# Designing a minibinder against an N-acetyltransferase

Target N-acetyltransferase: MSENTETKKYFTLSNSNDGQTTSRTDLDLIKRKDATVWVMNHIFLNPDEHDPHEISLLMKQVLAYVQESGKKVWPLDPIAIKYFEKHPELNDIWYHHPFTK

Starting binder: NNMDKKLEKALRKKAKEIVNALLNGKKKYTTGEIVMEITMVFTPMAVKALREDDERAALVITKTLKEVVKEVIKELQ

Co-folded model of the target and the binder:
């Protein structure tokens, strides 16, 4: 089961009517040579049930946490990468983004 | 390259094993539950690769997971 720690944070959205998980992702805190950064793992998007704007809803929670932490994020999932590519305001927190190195 | 293809093949084999185990079990799982199980198995592997500074492996794992999830959804729905 999911358990938040200082190095691991889970984000889950659910439909309040039936309790079904509609999306989920998680962050791992990883020490790199140049920085300690969040790694944003795979985004689960429930193929049976989710909001048309599900990714934006999930990212709102994830990015609020990342920004509060003061650390950068390394998106691994292609959905997350596509989201960051469409939102240039996130370039400042995108670890390993081509334009930052 | 050969290492990327070997890793992808092993990951796809693992995903098939997960799907078969869940389909052959006593409980009936939704497509979403099956996809979630695959995700929860693959994600730690990607993190482990990054902790070992193997960015290439982490990207292969993440890409393969996306492809497998798409295929599983198509096959089960």
């Amino acid at each position: 089961m999911s358990e938040n720690t200082e190095t691991k944070k889970y984000f889950t959205l659910s439909n309040s009517n039936d309790g079904q998980t509609t999306s989920r992702t998680d962050l791992d805190l990883i020490k790199r040579k140049d920085a300690t950064v969040w790694v944003m793992n795979h985004i689960f998007l429930n193929p049976d049930e989710h909001d048309p704007h599900e990714i934006s809803l999930l990212m709102k929670q994830v990015l609020a946490y990342v920004q509060e932490s003061g650390k950068k994020v390394w998106p691994l999932d292609p959905i997350a990468i596509k989201y960051f590519e469409k939102h240039p305001e996130l370039n400042d927190i995108w670890y390993h983004h081509p334009f930052t190195k | 390259n050969n290492m990327d293809k070997k890793l992808e093949k092993a990951l796809r084999k693992k995903a098939k094993e997960i799907v078969n185990a869940l389909l052959n079990g006593k409980k009936k799982y939704t497509t979403g539950e099956i996809v979630m199980e695959i995700t929860m198995v693959f994600t730690p592997m990607a993190v482990k690769a990054l902790r070992e500074d193997d960015e290439r492996a982490a990207l292969v794992i993440t890409k393969t997971l996306k492809e497998v999830v798409k295929e599983v959804i198509k096959e089960l729905q």

Every structure here, like every gain, loss or unchanged result, is a computational estimate rather than a measurement.

## Round 1: L65Q

Q: What does the polar mutation L65Q do in the binder's third helix?

A: Computed binding stays about level, and the starting design remains the current lead. Glutamine rests against target H42 as leucine did, suggesting that this contact tolerates some polarity. Binder M40 loses touch with target R24.

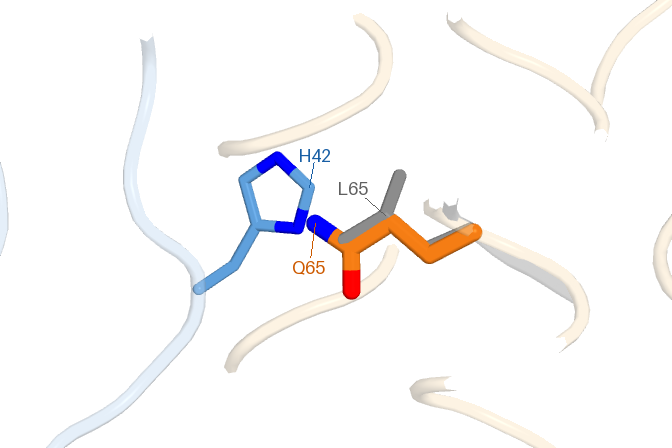
L65Q beside target H42, with the old side chain gray, the new one orange and the target blue. Only one of the repeated predictions is pictured each time, with dashes for its possible hydrogen bonds; a bond that most other predictions lack is treated as absent in the text.

## Round 2: R51T

Q: How does R51T, a shorter, uncharged side chain in helix 2, fare?

A: It scores below the current lead and is dropped. Arginine forms a salt bridge with target D28 and lies against I30, whereas the variant cannot be placed reliably. Threonine probably lacks the reach for these contacts.

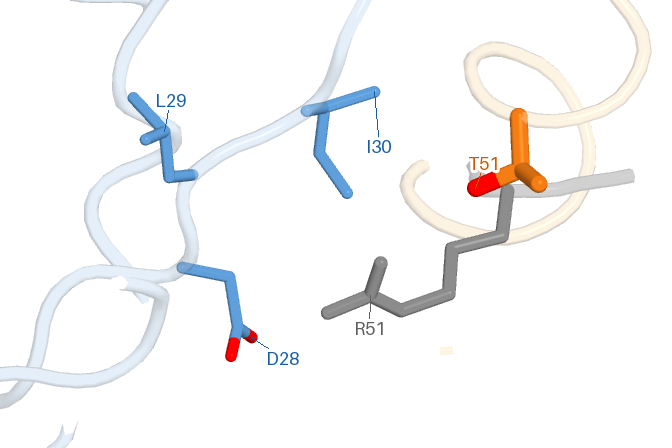
R51T with target D28, L29 and I30.

## Round 3: I73Y

Q: What follows when I73Y puts an aromatic ring in helix 3?

A: Predicted binding hardly changes, so isoleucine stays. Its contact with target P47 disappears in the variant, and the binder shifts. Helix 2 gains contacts with target H42, L76 and D77 while losing others with R24, F44 and D48, perhaps an even trade.

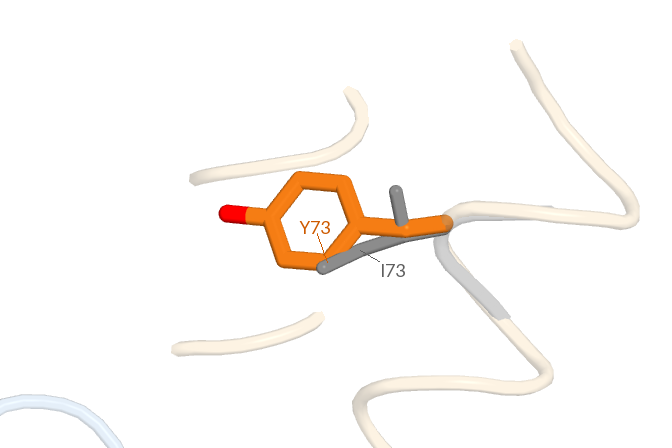
I73Y, with the old binder laid onto the new pose.

## Round 4: T39I

Q: T39I replaces a hydroxyl with hydrocarbon in helix 2. What is the effect?

A: The modelled interface improves greatly, making this the current lead. Threonine touches target H42, while isoleucine reaches both H42 and F44. A larger nonpolar side chain seems to suit these rings. The gain comes even though binder M40 parts from target R24 and binder R51 loses its salt bridge to target D28.

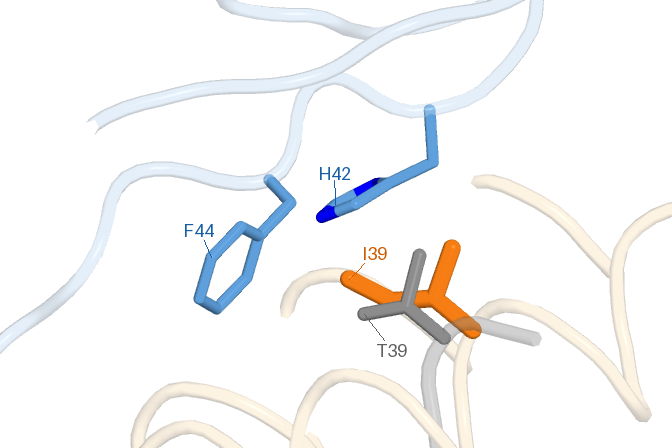
T39I with target H42 and F44.

## Round 5: R51K

Q: What happens with R51K, which keeps the positive charge?

A: Computed binding goes down sharply, and arginine is retained. In the current lead it hydrogen-bonds to the backbone of target L29 and leans on I30; with lysine, no dependable binding arrangement emerges. Arginine's flat, hydrogen-bonding tip apparently supplies something that charge alone cannot.

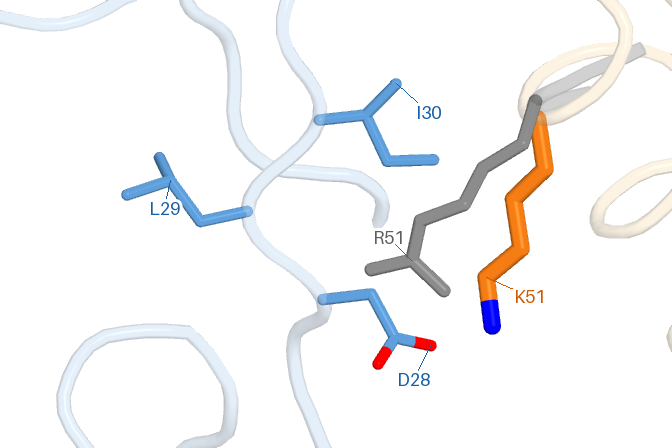
R51K with target D28, L29 and I30.

## Round 6: M40D

Q: How does the design respond to M40D, an acid in helix 2?

A: It is predicted to bind better and becomes the current lead. Methionine has no stable partner by now, whereas aspartate forms a salt bridge with target R24. That charge pairing is the likely source of the gain.

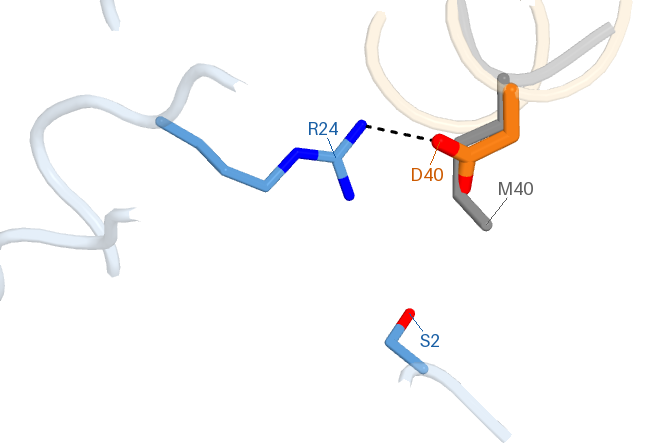
M40D with target S2 and R24.

## Round 7: V47H and D53E

Q: What comes of pairing V47H in helix 2 with D53E in the following loop?

A: The pair is computed to be highly unfavorable and is discarded. In the current lead, valine sits against target D28 and aspartate forms a salt bridge with target R32. The variant's placement is uncertain. Histidine may be too bulky, but neither mutation is tested alone.

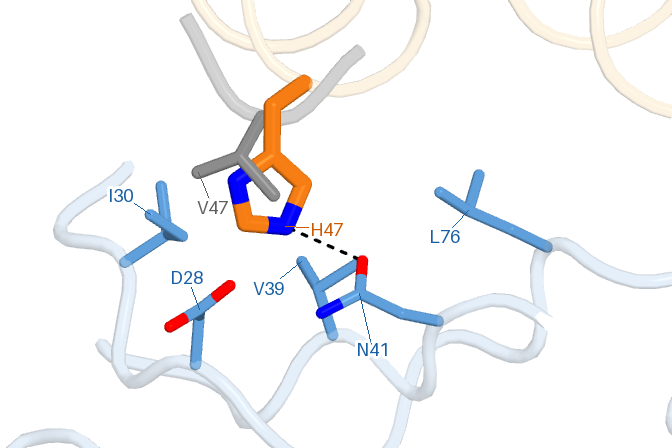
V47H with target D28, I30, V39, N41 and L76.

## Round 8: K27R

Q: What does K27R, exchanging basic residues in a binder loop, do?

A: The predicted effect is neutral, and lysine stays. Neither side chain holds a lasting contact with the target, which probably explains the indifference.

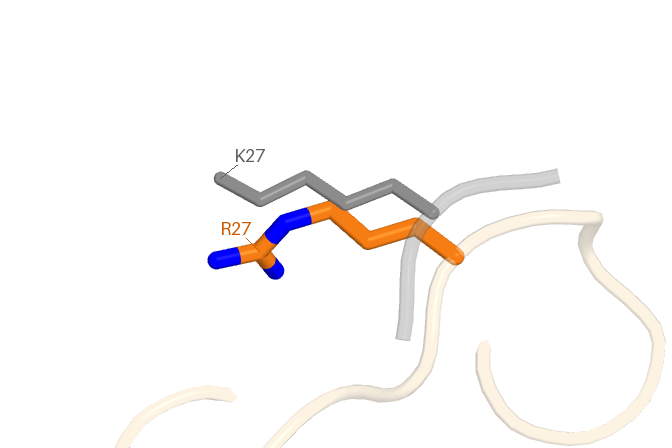
K27R on the binder.

## Round 9: M36G and R51Y

Q: How does the binder fare with M36G and R51Y together in helix 2?

A: It scores far below the current lead, so neither is kept. Methionine normally covers target R24 and F44, and arginine engages target L29 and I30. Without them the binder finds no convincing position, though this round cannot divide the blame.

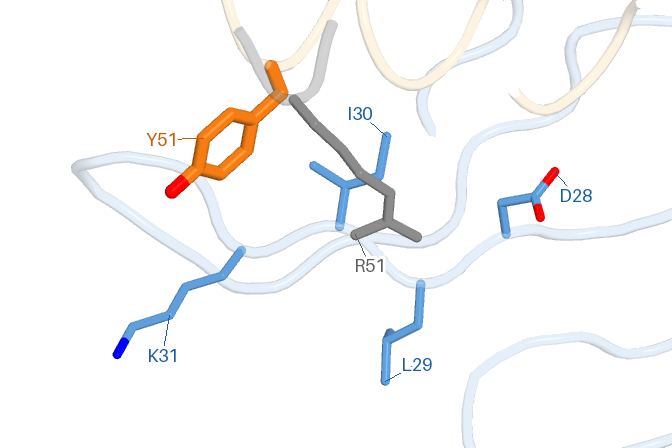
R51Y with target D28, L29, I30 and K31.

## Round 10: L65K

Q: L65K brings a positive charge to helix 3. What results?

A: The modelled interface deteriorates, and leucine remains. Lysine keeps the contact with target H42 and hydrogen-bonds to the side chain and backbone of target N41. Other polar contacts appear, but binder L50 leaves target L76. Since glutamine was tolerated, the cost may lie in partly burying a charge or in that lost packing.

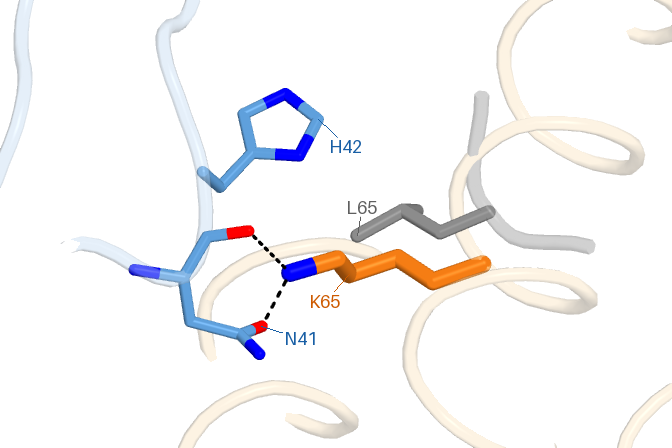
L65K with target N41 and H42.

## Round 11: M36G

Q: What does M36G do by itself?

A: It is predicted to bind much worse and is set aside. Glycine has no side chain to lay over target R24 and F44, and the complex is no longer modelled with confidence. Lost packing and a more flexible helix are both plausible causes. This mutation alone could account for round 9.

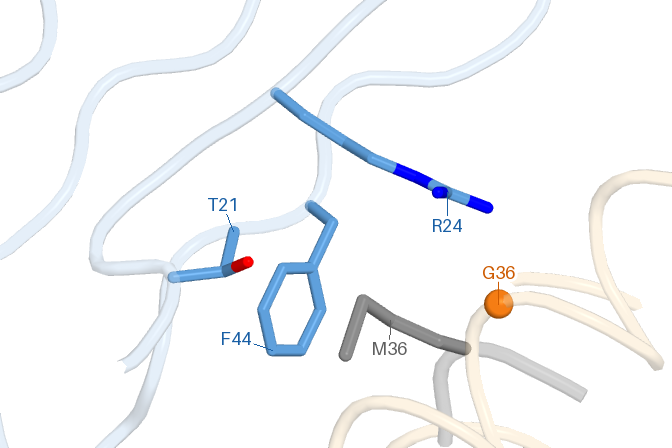
M36G with target T21, R24 and F44.

## Round 12: G32A and Q77K

Q: What about G32A in helix 2 with Q77K at the binder's C terminus?

A: The variant scores about even with the current lead and is not adopted. Glycine only grazes the target, while alanine settles against target F44. Lysine gives up glutamine's faint contact with target P47 and D48, and binder T31 also leaves P47. These changes may be minor or may cancel.

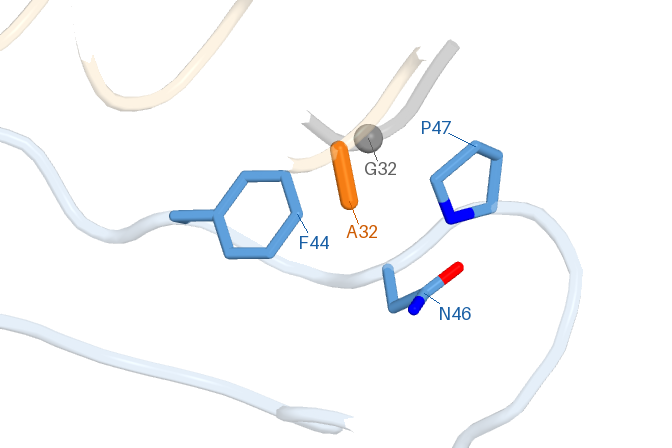
G32A with target F44, N46 and P47.

## Round 13: V47L and R51K

Q: How do the conservative helix 2 mutations V47L and R51K combine?

A: Computed binding goes down steeply, and both are rejected. Leucine still meets target D28 and lysine still meets target I30, but the hydrogen bond to the target's L29 backbone is gone. New contacts with target D48, I79 and H96 apparently do not compensate.

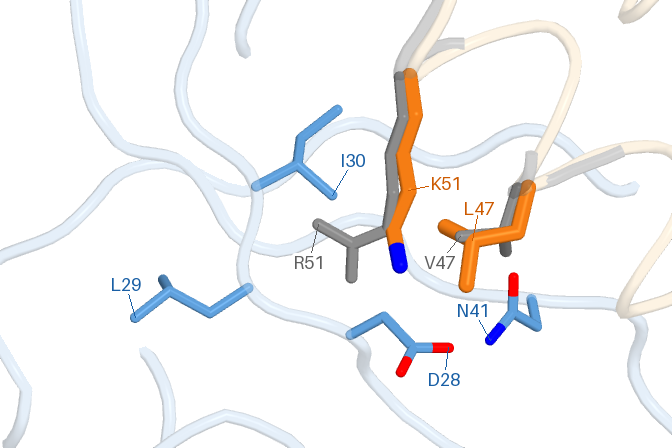
V47L and R51K with target D28, L29, I30 and N41.

## Round 14: V47L

Q: What is the effect of V47L alone?

A: It is computed to be strongly unfavorable, so valine stays. Leucine reaches beyond target D28 to V39 and N41, yet binder R51 loses its hold on target L29 and I30. The extra bulk may dislodge that arginine, one helical turn away, which would also fit the result with histidine.

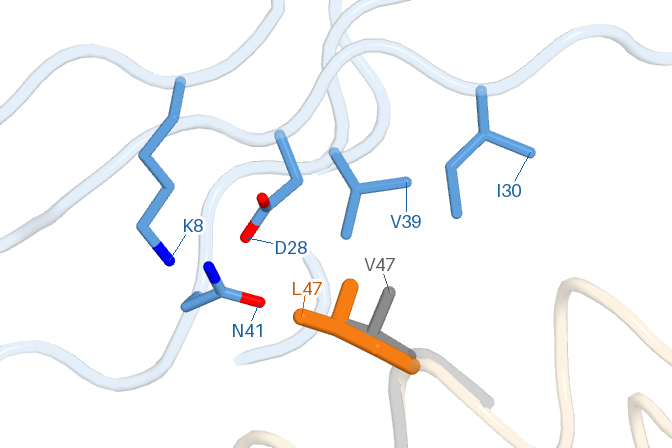
V47L with target K8, D28, I30, V39 and N41.

## Round 15: D53R and V69I

Q: What happens when D53R reverses a loop charge and V69I enlarges a helix 3 side chain?

A: Computed binding goes up, and both enter the current lead. Isoleucine fits against target H42, which valine only brushed. Arginine forfeits aspartate's salt bridge with target R32 and sits near the likewise positive target K33, so its contacts do not explain the gain. The added packing may be responsible, but neither mutation is isolated.

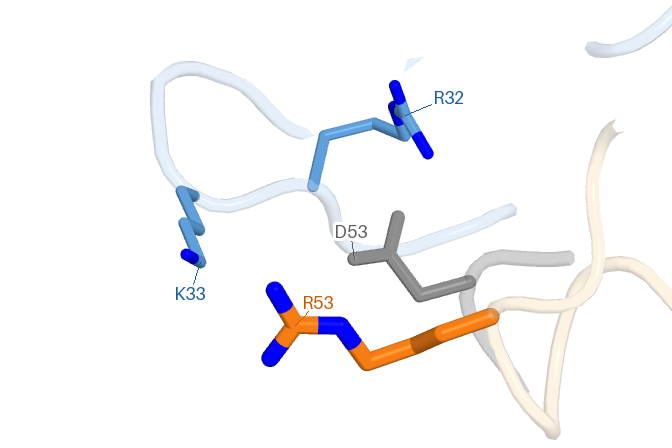
D53R with target R32 and K33.

## Round 16: T62E

Q: How does T62E, a longer, acidic side chain in helix 3, turn out?

A: The modelled interface deteriorates severely, and threonine is kept. It nestles against target L76, whereas the glutamate variant has no reliable placement. A charged group probably sits poorly against that nonpolar surface.

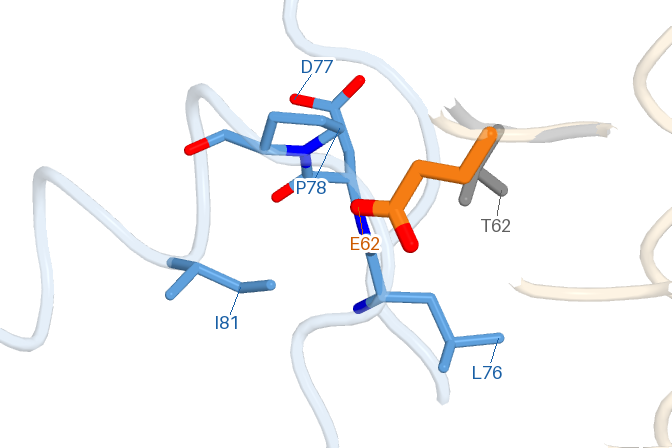
T62E laid onto the earlier design's pose, with target L76, D77, P78 and I81.

## The resulting design

The best design comes from round 15 and carries T39I, M40D, D53R and V69I. It is predicted to bind far better than the start, with a confidently modelled interface.

Final binder: NNMDKKLEKALRKKAKEIVNALLNGKKKYTTGEIVMEIIDVFTPMAVKALRERDERAALVITKTLKEVIKEVIKELQ

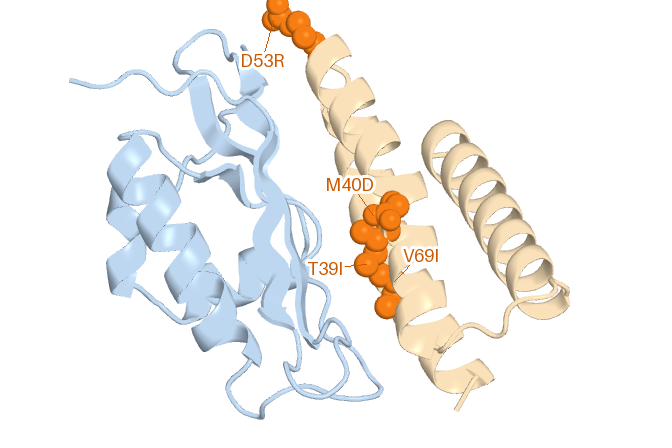
The final complex, with the target pale blue, the binder pale orange and side chains that differ from the start as orange spheres.

## What this target wants

Along binder helix 2, the predictions favor nonpolar side chains near the target's rings: I39 against H42 and F44, and M36 across T21, R24 and F44. They also favor an acid at 40 facing target R24, a compact valine at 47 beside target D28, and arginine at 51 reaching target L29 and I30.

In helix 3, they favor threonine at 62 against target L76 and an uncharged residue at 65 beside target H42. Binder I69 also meets H42, but it and R53 are supported only as a pair. Binder L50, against target V39, W74 and L76, and binder E55, paired with target R32, also line the interface, though neither is varied.

The predictions argue against glycine at binder position 36, extra bulk at 47, lysine or threonine at 51, glutamate at 62 and lysine at 65, even where such a change adds contacts.